# A nanobody against a Xanthocytophaga response regulatory domain

The site on this Xanthocytophaga response regulatory domain-containing protein posed a problem of mixed chemistry. Its helices, strands and loops placed isoleucines and tyrosines beside acidic and basic side chains. A binder had to cover the nonpolar surface without leaving charges stranded away from water or a partner.

Target sequence, possibly one domain of the protein: MNLLLSLRIGALIPQYYQNSTLDLIRKEAKDLIIYDCDNHSDSIIISYAADLLEKSAKAAIIIEMEQEQEVAFPLGQLRLLFTKLIQHTTKILVFTVGTHPAANHILQALPATIQFHNLDNPKQVKQILSFLDRINEQ

Starting nanobody: QVQLVESGGGLVQPGGSLRLSCAASRSLSDFLSVGWYRQAPGKERESVASHFFDGRILYADSVKGRFTISRDNAKNTVYLQMNSLKPEDTAVYYCTTYDRDTGRYSWGQGTQVTVSS

Backbone model:
């Protein structure tokens, strides 16, 4: 089972996790498990995300970090999920949009990350799906 | 895109039981998760119990052993059996769904549960 895990760090709880790139991925890979969390998610949401990550063969992690004006938003319970990412480095690929001081510090422990300027490019969809479609990859 | 209608709330004494129901306008198999949130006055909405598409069931620590979530796919209905109720369980309870195809959470209007002497 392959996973796409979409994480958002921002000031407000998202009403939904849609954008053009995620919408296209949902259409293109119907057997892909897609799950969303944010820095306001409670323990049940984070626990399920961690379980999906543990069970997955490959996981693409998309992290969207809202730029802050004055004070960095707290990571909340996402911090626990970031610890799990470090434990699974051989099967994940992390894609980031934006920056966040605490998240960037943790993400520097990962062997590879790919930074996007935004999430509105069909080339990004191909890059993410190419990683996930390689069932036999190490 | 989905209508969710909760029922079964009410006033109950401490130690009592209630069973909440949530009727969905679509098949429950359309959702990555179905579950229950609650919101007490002056507090943020919190997850209570969730039933995930792969059969996993997760509970908040505060309700483990007292509450049981279940579902009836033929009736498109989710249930929350609440036993050994405490005053701190007093809240508006919302049925929720997460649609993995749209990335959208949906919830109903809520049903009031009041646990009081």
């Amino acid at each position: 089972m392959n996973l796409l895990l979409s994480l958002r760090i921002g000031a407000l709880i998202p009403q939904y996790y849609q954008n053009s790139t995620l919408d296209l991925i949902r259409k293109e890979a119907k057997d892909l498990i897609i799950y969303d969390c944010d820095n306001h998610s409670d323990s049940i949401i984070i626990s399920y995300a961690a379980d999906l990550l543990e069970k997955s063969a490959k996981a693409a992690i998309i992290i969207e970090m809202e730029q802050e004006q004055e004070v960095a938003f707290p990571l909340g319970q996402l911090r626990l999920l970031f610890t799990k990412l470090i434990q699974h480095t051989t099967k994940i690929l992390v894609f980031t949009v934006g920056t966040h001081p605490a998240a960037n510090h943790i993400l520097q422990a990962l062997p590879a990350t790919i930074q996007f300027h935004n999430l509105d490019n069909p080339k990004q969809v191909k890059q993410i799906l190419s990683f996930l479609d390689r069932i036999n990859e190490q | 895109q989905v209508q969710l209608v909760e029922s079964g709330g009410g006033l109950v004494q401490p130690g009592g039981s209630l069973r909440l129901s949530c009727a969905a306008s679509r098949s429950l198999s359309d959702f990555l998760s179905v579950g229950w949130y609650r919101q007490a006055p002056g507090k943020e909405r919190e997850s209570v119990a969730s039933h995930f598409f792969d059969g996993r069931i997760l509970y908040a620590d505060s309700v483990k052993g007292r509450f049981t979530i279940s579902r009836d796919n033929a009736k498109n209905t989710v249930y929350l059996q609440m036993n050994s109720l405490k005053p701190e369980d007093t809240a508006v309870y919302y049925c929720t769904t997460y649609d993995r195809d749209t990335g959208r959470y949906s919830w109903g209007q809520g049903t009031q549960v009041t646990v009081s002497s």

Residues are numbered sequentially along each chain, with no antibody numbering scheme. All structures and binding effects were computed from modelled interfaces, and none was measured. Each variant was built on the best design so far and compared with it.

## p.Phe52Ser, p.Tyr98Arg and p.Thr102Val

Together, these changes were expected to reduce affinity. The binder's Phe52 had packed on target Tyr35, Ile44 and Tyr48, its Tyr98 had hydrogen-bonded to target Asp36, and its Thr102 had made a backbone hydrogen bond to target Gln18. The variant could not be placed reliably. Losing the Phe52 ring was a plausible cause, but no change was isolated.

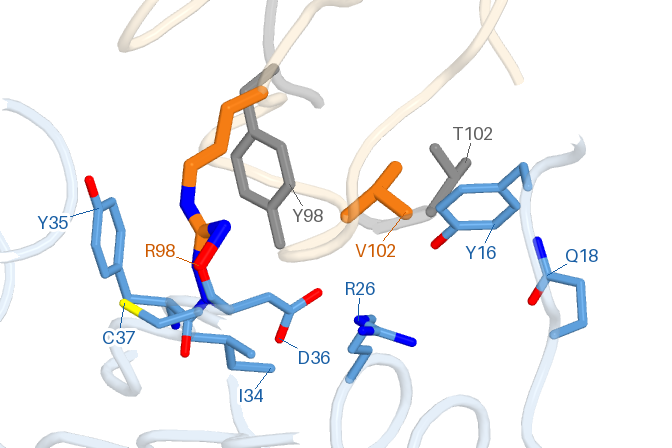
Binder changes p.Tyr98Arg and p.Thr102Val near target Gln18, Tyr35 and Asp36, with old side chains gray, new ones orange and target residues blue. Dashes in these pictures mark polar contacts in a single prediction; the description keeps to bonds found in a majority of the models.

## p.Gly103Lys

Predicted affinity fell with lysine at this CDR3 position. The binder's Gly103 had shared a backbone-to-backbone hydrogen bond with target Tyr17, whereas the variant's binding geometry was uncertain. A long side chain may have hindered the close approach that glycine allowed.

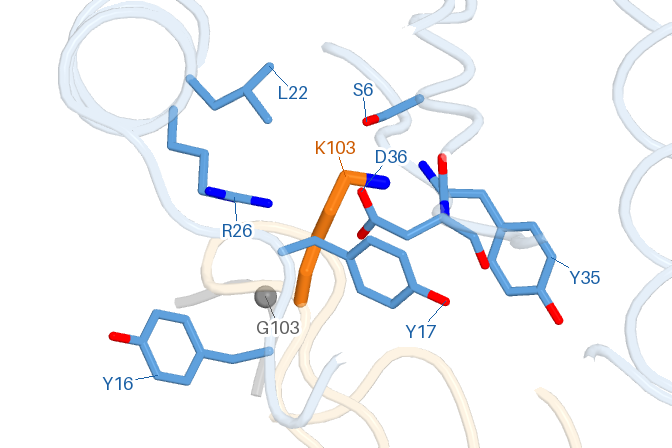
p.Gly103Lys laid onto the earlier pose, near target Tyr16, Tyr17 and Asp36.

## p.Arg100Glu

This charge reversal in CDR3 was predicted to destabilize the complex. The binder's Arg100 had made a backbone hydrogen bond to target Arg26, and no dependable model emerged with glutamate. Since a backbone bond needs no particular charge, that contact did not explain the loss.

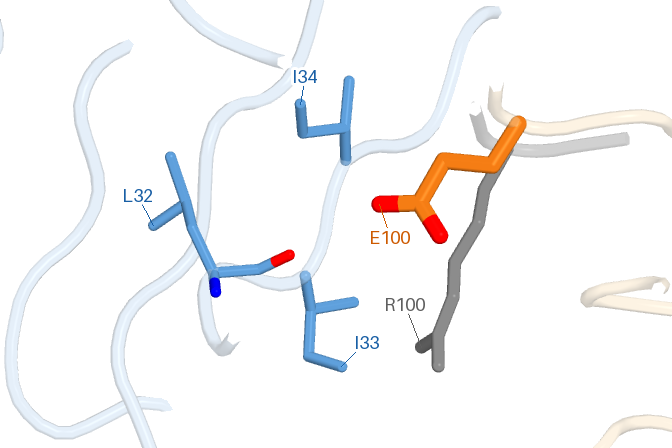
p.Arg100Glu laid onto the earlier pose, near target Leu32, Ile33 and Ile34.

## p.Phe53Tyr

Adding a hydroxyl to this CDR2 ring was expected to enhance affinity, and the change was carried forward. Both rings packed on target Ile33. Nearby, binder Asp54 gained a salt bridge with target Lys55, while binder Arg56 stopped packing on target Asp51. The hydroxyl showed no bond of its own, so the benefit may have come from a small adjustment of the loop.

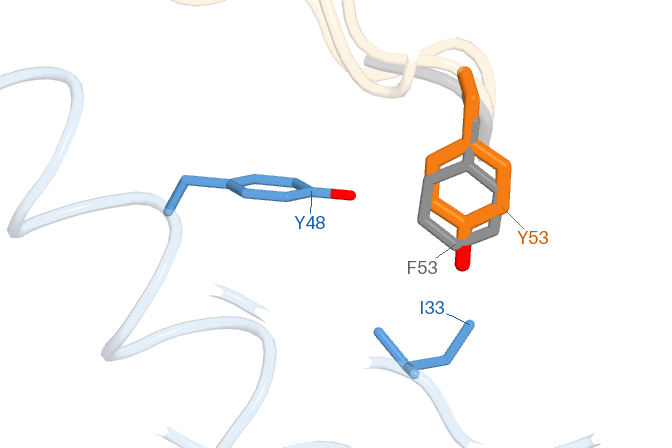
p.Phe53Tyr beside target Ile33 and Tyr48.

## p.Tyr105Phe

Removing this CDR3 hydroxyl made predicted affinity fall sharply. The binder's Tyr105 had packed on target Tyr17, but the variant had no convincing bound arrangement. Phenylalanine retained the ring, and the hydroxyl had shown no hydrogen bond to the target, so the contacts left the result unexplained.

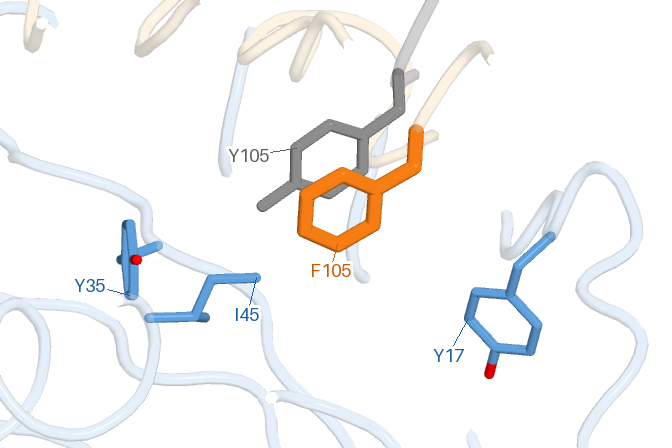
p.Tyr105Phe with target Tyr17, Tyr35 and Ile45.

## p.Leu32Met

With methionine in CDR1, the nanobody was predicted to bind better, and this became the best design so far. Binder Met32 packed on target Tyr35 and Tyr48, as leucine had, and binder Leu58 picked up packing on target Ser47. The flexible, unbranched side chain may have fitted the two rings more comfortably, helped by sulfur's favorable interaction with aromatics.

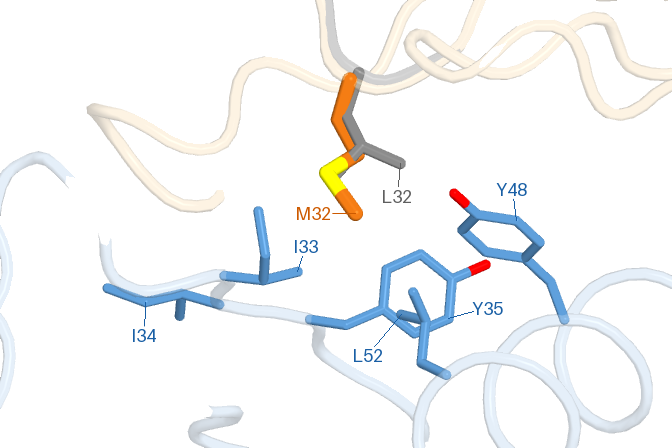
p.Leu32Met with target Tyr35, Tyr48 and their neighbors.

## p.Phe52Gly, p.Arg56Tyr and p.Tyr105Phe

This combination was expected to reduce affinity greatly. It removed the binder's Phe52 ring from target Tyr35, Ile44 and Tyr48, along with the charge by which its Arg56 paired with target Asp51. Binder Tyr105 had by then only grazed target Ile45. The modelling settled on no trustworthy complex, and the loss could not be apportioned among the changes.

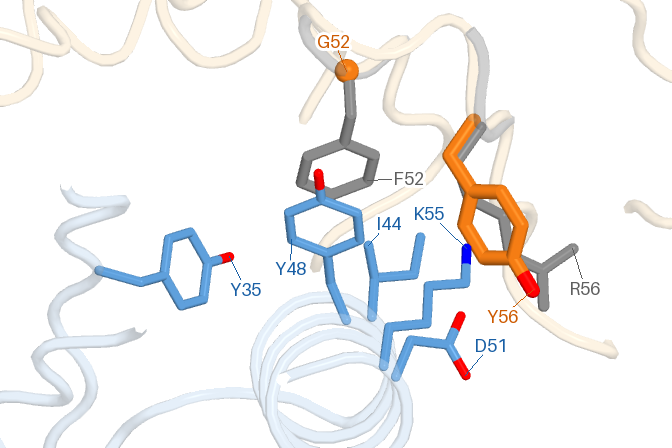
p.Arg56Tyr and p.Phe52Gly laid onto the earlier pose, near target Ile44, Tyr48 and Asp51.

## p.Ser50Trp, p.Phe52Ser and p.Tyr105Trp

The variant carrying these changes was predicted to bind much worse. Binder Ser50 and Tyr105 had lightly brushed target Ile44 and Ile45, respectively, and where the altered nanobody sat was unclear. The tryptophans may have crowded the interface, or the missing Phe52 ring may have left a gap.

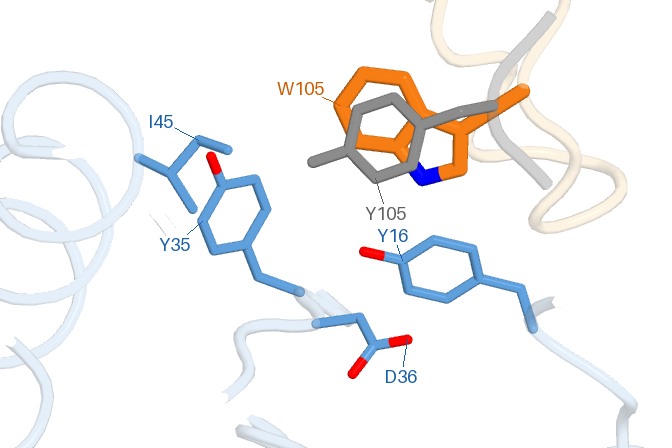
p.Tyr105Trp laid onto the earlier pose, near target Tyr35, Asp36 and Ile45.

## p.Phe52Arg

On its own, this CDR2 change was predicted to destabilize the complex severely. Binder Phe52 had rested against target Tyr35, Ile44 and Tyr48, and with arginine no credible docking remained. Burying a charge among those uncharged side chains was probably costly. Together with the serine and glycine variants, this suggested that the patch needed a sizeable nonpolar partner.

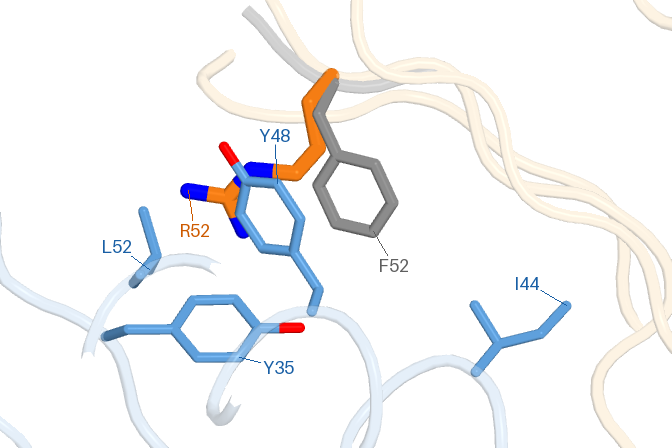
p.Phe52Arg laid onto the earlier pose, near target Tyr35, Ile44, Tyr48 and Leu52.

## p.Asp101Arg

Predicted affinity fell steeply after this CDR3 charge reversal. Old and new side chains alike made only marginal contact with target Arg26. Elsewhere, binder Tyr53 lost its packing on target Ile33, and binder Arg56 came close to the like-charged target Lys55. Repulsion between the new arginine and target Arg26 may have shifted the nanobody.

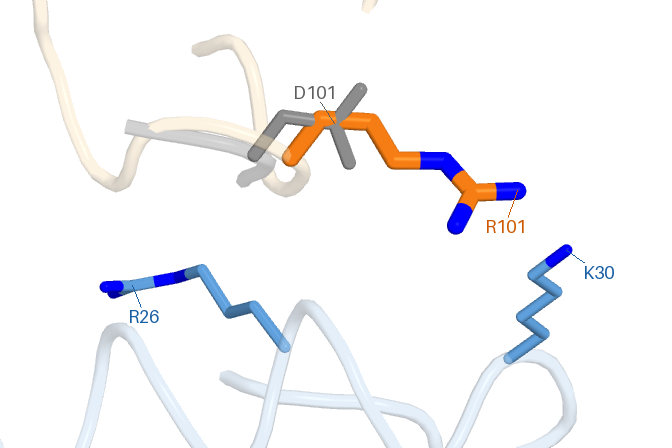
p.Asp101Arg near target Arg26 and Lys30.

## p.Arg56Lys

This conservative CDR2 change was predicted to stabilize the complex and was kept. Binder Lys56 preserved arginine's packing on target Tyr48 and its salt bridge with target Asp51, and also packed against that aspartate. Binder Tyr105 regained packing on target Tyr17. The smaller charged group may have sat more snugly against the helix.

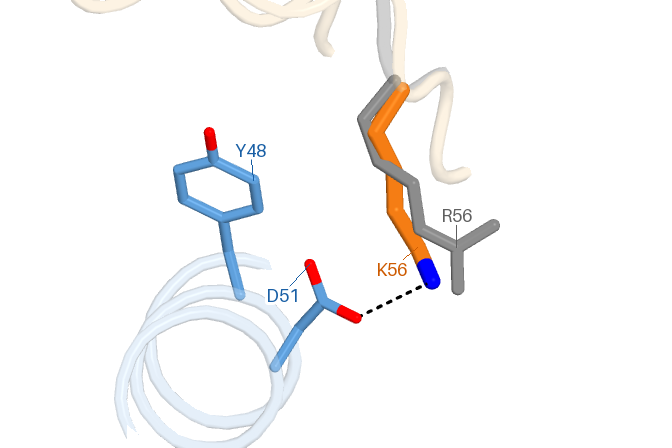
p.Arg56Lys beside target Tyr48 and Asp51.

## p.Tyr98Lys, p.Thr102Lys and p.Tyr105Phe

Predicted affinity rose with these CDR3 changes, and all were carried forward. Binder Lys98 kept tyrosine's packing on target Tyr35 but hydrogen-bonded to the backbone of target Asp36, no longer packing on that residue. Where threonine had hardly reached the target, binder Lys102 packed on Tyr16 and made a backbone-to-backbone hydrogen bond with Tyr17, while binder Gly103 lost its equivalent bond. Binder Phe105 gave up tyrosine's contacts with target Gln15 and Tyr17 and packed on Ile45.

Beyond the changed positions, the binder's framework residues Tyr37 and Ser47 gained packing on target Asp42, and its Asp101 gained a backbone hydrogen bond to target Arg26. Binder Met32 lost packing on target Tyr48, as did binder Phe52 on target Tyr35.

No single change could take the credit. Because p.Tyr105Phe alone had fared badly in an earlier background, its effect probably depended on the surrounding residues.

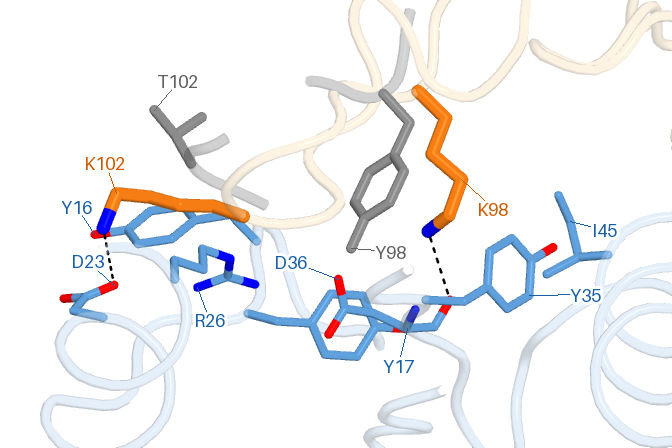
p.Tyr98Lys and p.Thr102Lys with target Tyr16, Tyr17, Tyr35 and Asp36.

## p.Arg100Leu

Leucine at this CDR3 position was expected to reduce affinity. Binder Arg100 had lain just within reach of target Arg26 and Ile34, and leucine kept only the faint Ile34 contact. Such light contacts explained little. As glutamate had also fared worse, arginine may have contributed through its charge or through the shape of the loop.

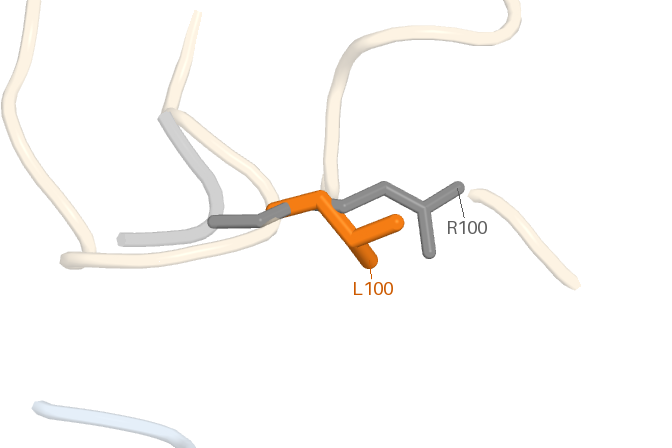
p.Arg100Leu, with no target residue close enough to be drawn.

## p.Tyr53Asn, p.Tyr59Asn and p.Gly103Thr

A large fall in predicted affinity followed these changes. Binder Tyr53 had packed on target Ile33 and Tyr48, whereas asparagine held no persistent contact. Binder position 59 stayed peripheral to target Ile44. Binder Thr103 packed on target Asp36, and binder Lys98 formed a salt bridge with it, but binder Lys102 lost its backbone bond to target Tyr17. The lost ring and the disturbed loop were both plausible causes.

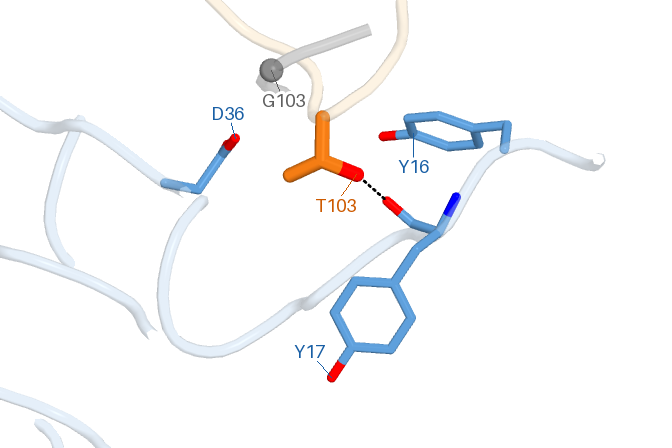
p.Gly103Thr near target Tyr16, Tyr17 and Asp36.

## p.Leu58Lys

Predicted affinity was essentially unchanged by lysine at this CDR2 position, and the change was not adopted. Binder Lys58 retained leucine's packing on target Ile44, Ser47 and Tyr48, adding a hydrogen bond to Ser47 and a salt bridge with Asp51. Binder Lys98 also paired with target Asp36. Lysine's hydrocarbon stem apparently stood in for leucine, while the polar bonds may only have repaid the cost of shedding water.

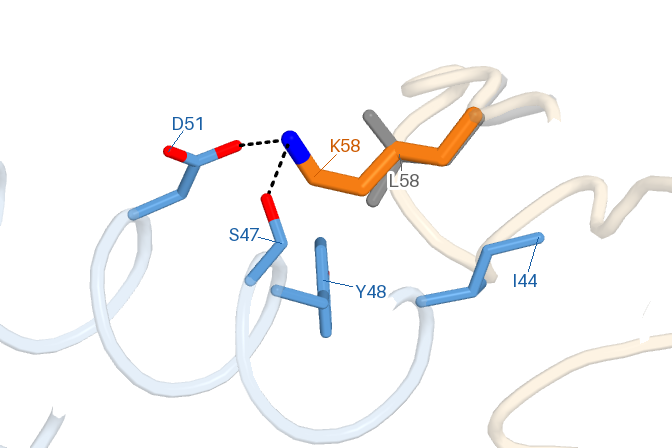
p.Leu58Lys with target Ile44, Ser47, Tyr48 and Asp51.

## p.Leu58Ser

With serine in the same place, the nanobody was predicted to bind far worse. Binder Ser58 still packed on target Ile44 but lost Ser47 and Tyr48, and a salt bridge between binder Lys98 and target Asp36 did not compensate. Set beside lysine, this implied that the position needed enough hydrocarbon to span the helix surface.

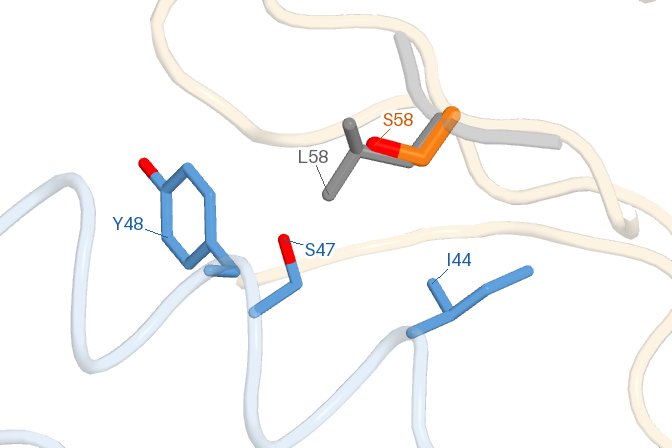
p.Leu58Ser with target Ile44, Ser47 and Tyr48.

## p.Asp101Tyr

This CDR3 change was predicted to leave binding about the same and was not kept. Binder Tyr101 packed on target Arg26 in place of aspartate's backbone hydrogen bond, and binder Lys98 paired with target Asp36. However, binder Lys102 lost its backbone bond to target Tyr17, and binder Arg104 its packing on target Tyr16. Given the arginine result, the position seemed to tolerate an acidic or neutral residue better than a positive one.

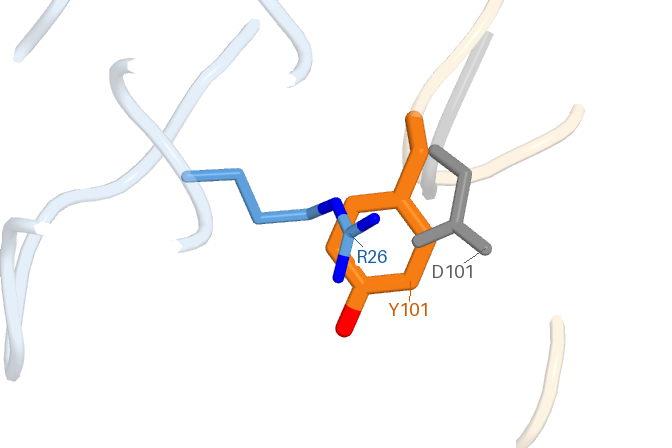
p.Asp101Tyr beside target Arg26.

## The resulting design

The best design overall carried p.Leu32Met, p.Phe53Tyr, p.Arg56Lys, p.Tyr98Lys, p.Thr102Lys and p.Tyr105Phe. It was predicted to bind far better than the starting nanobody, and its interface was modelled with confidence.

Final sequence: QVQLVESGGGLVQPGGSLRLSCAASRSLSDFMSVGWYRQAPGKERESVASHFYDGKILYADSVKGRFTISRDNAKNTVYLQMNSLKPEDTAVYYCTTKDRDKGRFSWGQGTQVTVSS

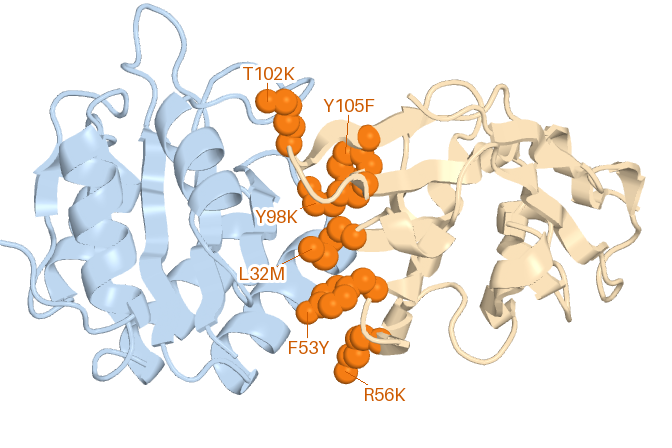
The whole final complex, with the target pale blue, the binder pale orange and side chains that differ from the start as orange spheres.

## What the predictions favored at this site

The predictions favored nonpolar coverage of target Ile33, Tyr35, Ile44 and Tyr48. On the binder, that meant methionine at 32, phenylalanine at 52, tyrosine at 53, and leucine or lysine at 58. Lysine was preferred to arginine at binder position 56, where its packing on target Tyr48 persisted in the final model although its salt bridge did not. Binder Asp54 hydrogen-bonded to the same tyrosine, and the framework's Tyr37 and Ser47 to target Asp42.

In CDR3, the predictions favored Lys98, Lys102 and Phe105 as a set, engaging target Tyr35 and Asp36, Tyr16 and Tyr17, and Ile45, respectively. They also supported retaining the binder's Arg100 and Gly103.

The binder changes to avoid were replacing the Phe52 ring with a small or charged residue, shortening position 58 to serine, placing arginine at 101 near target Arg26, and introducing Phe105 without its accompanying changes. An added salt bridge did not reliably raise predicted affinity, least of all when packing was lost.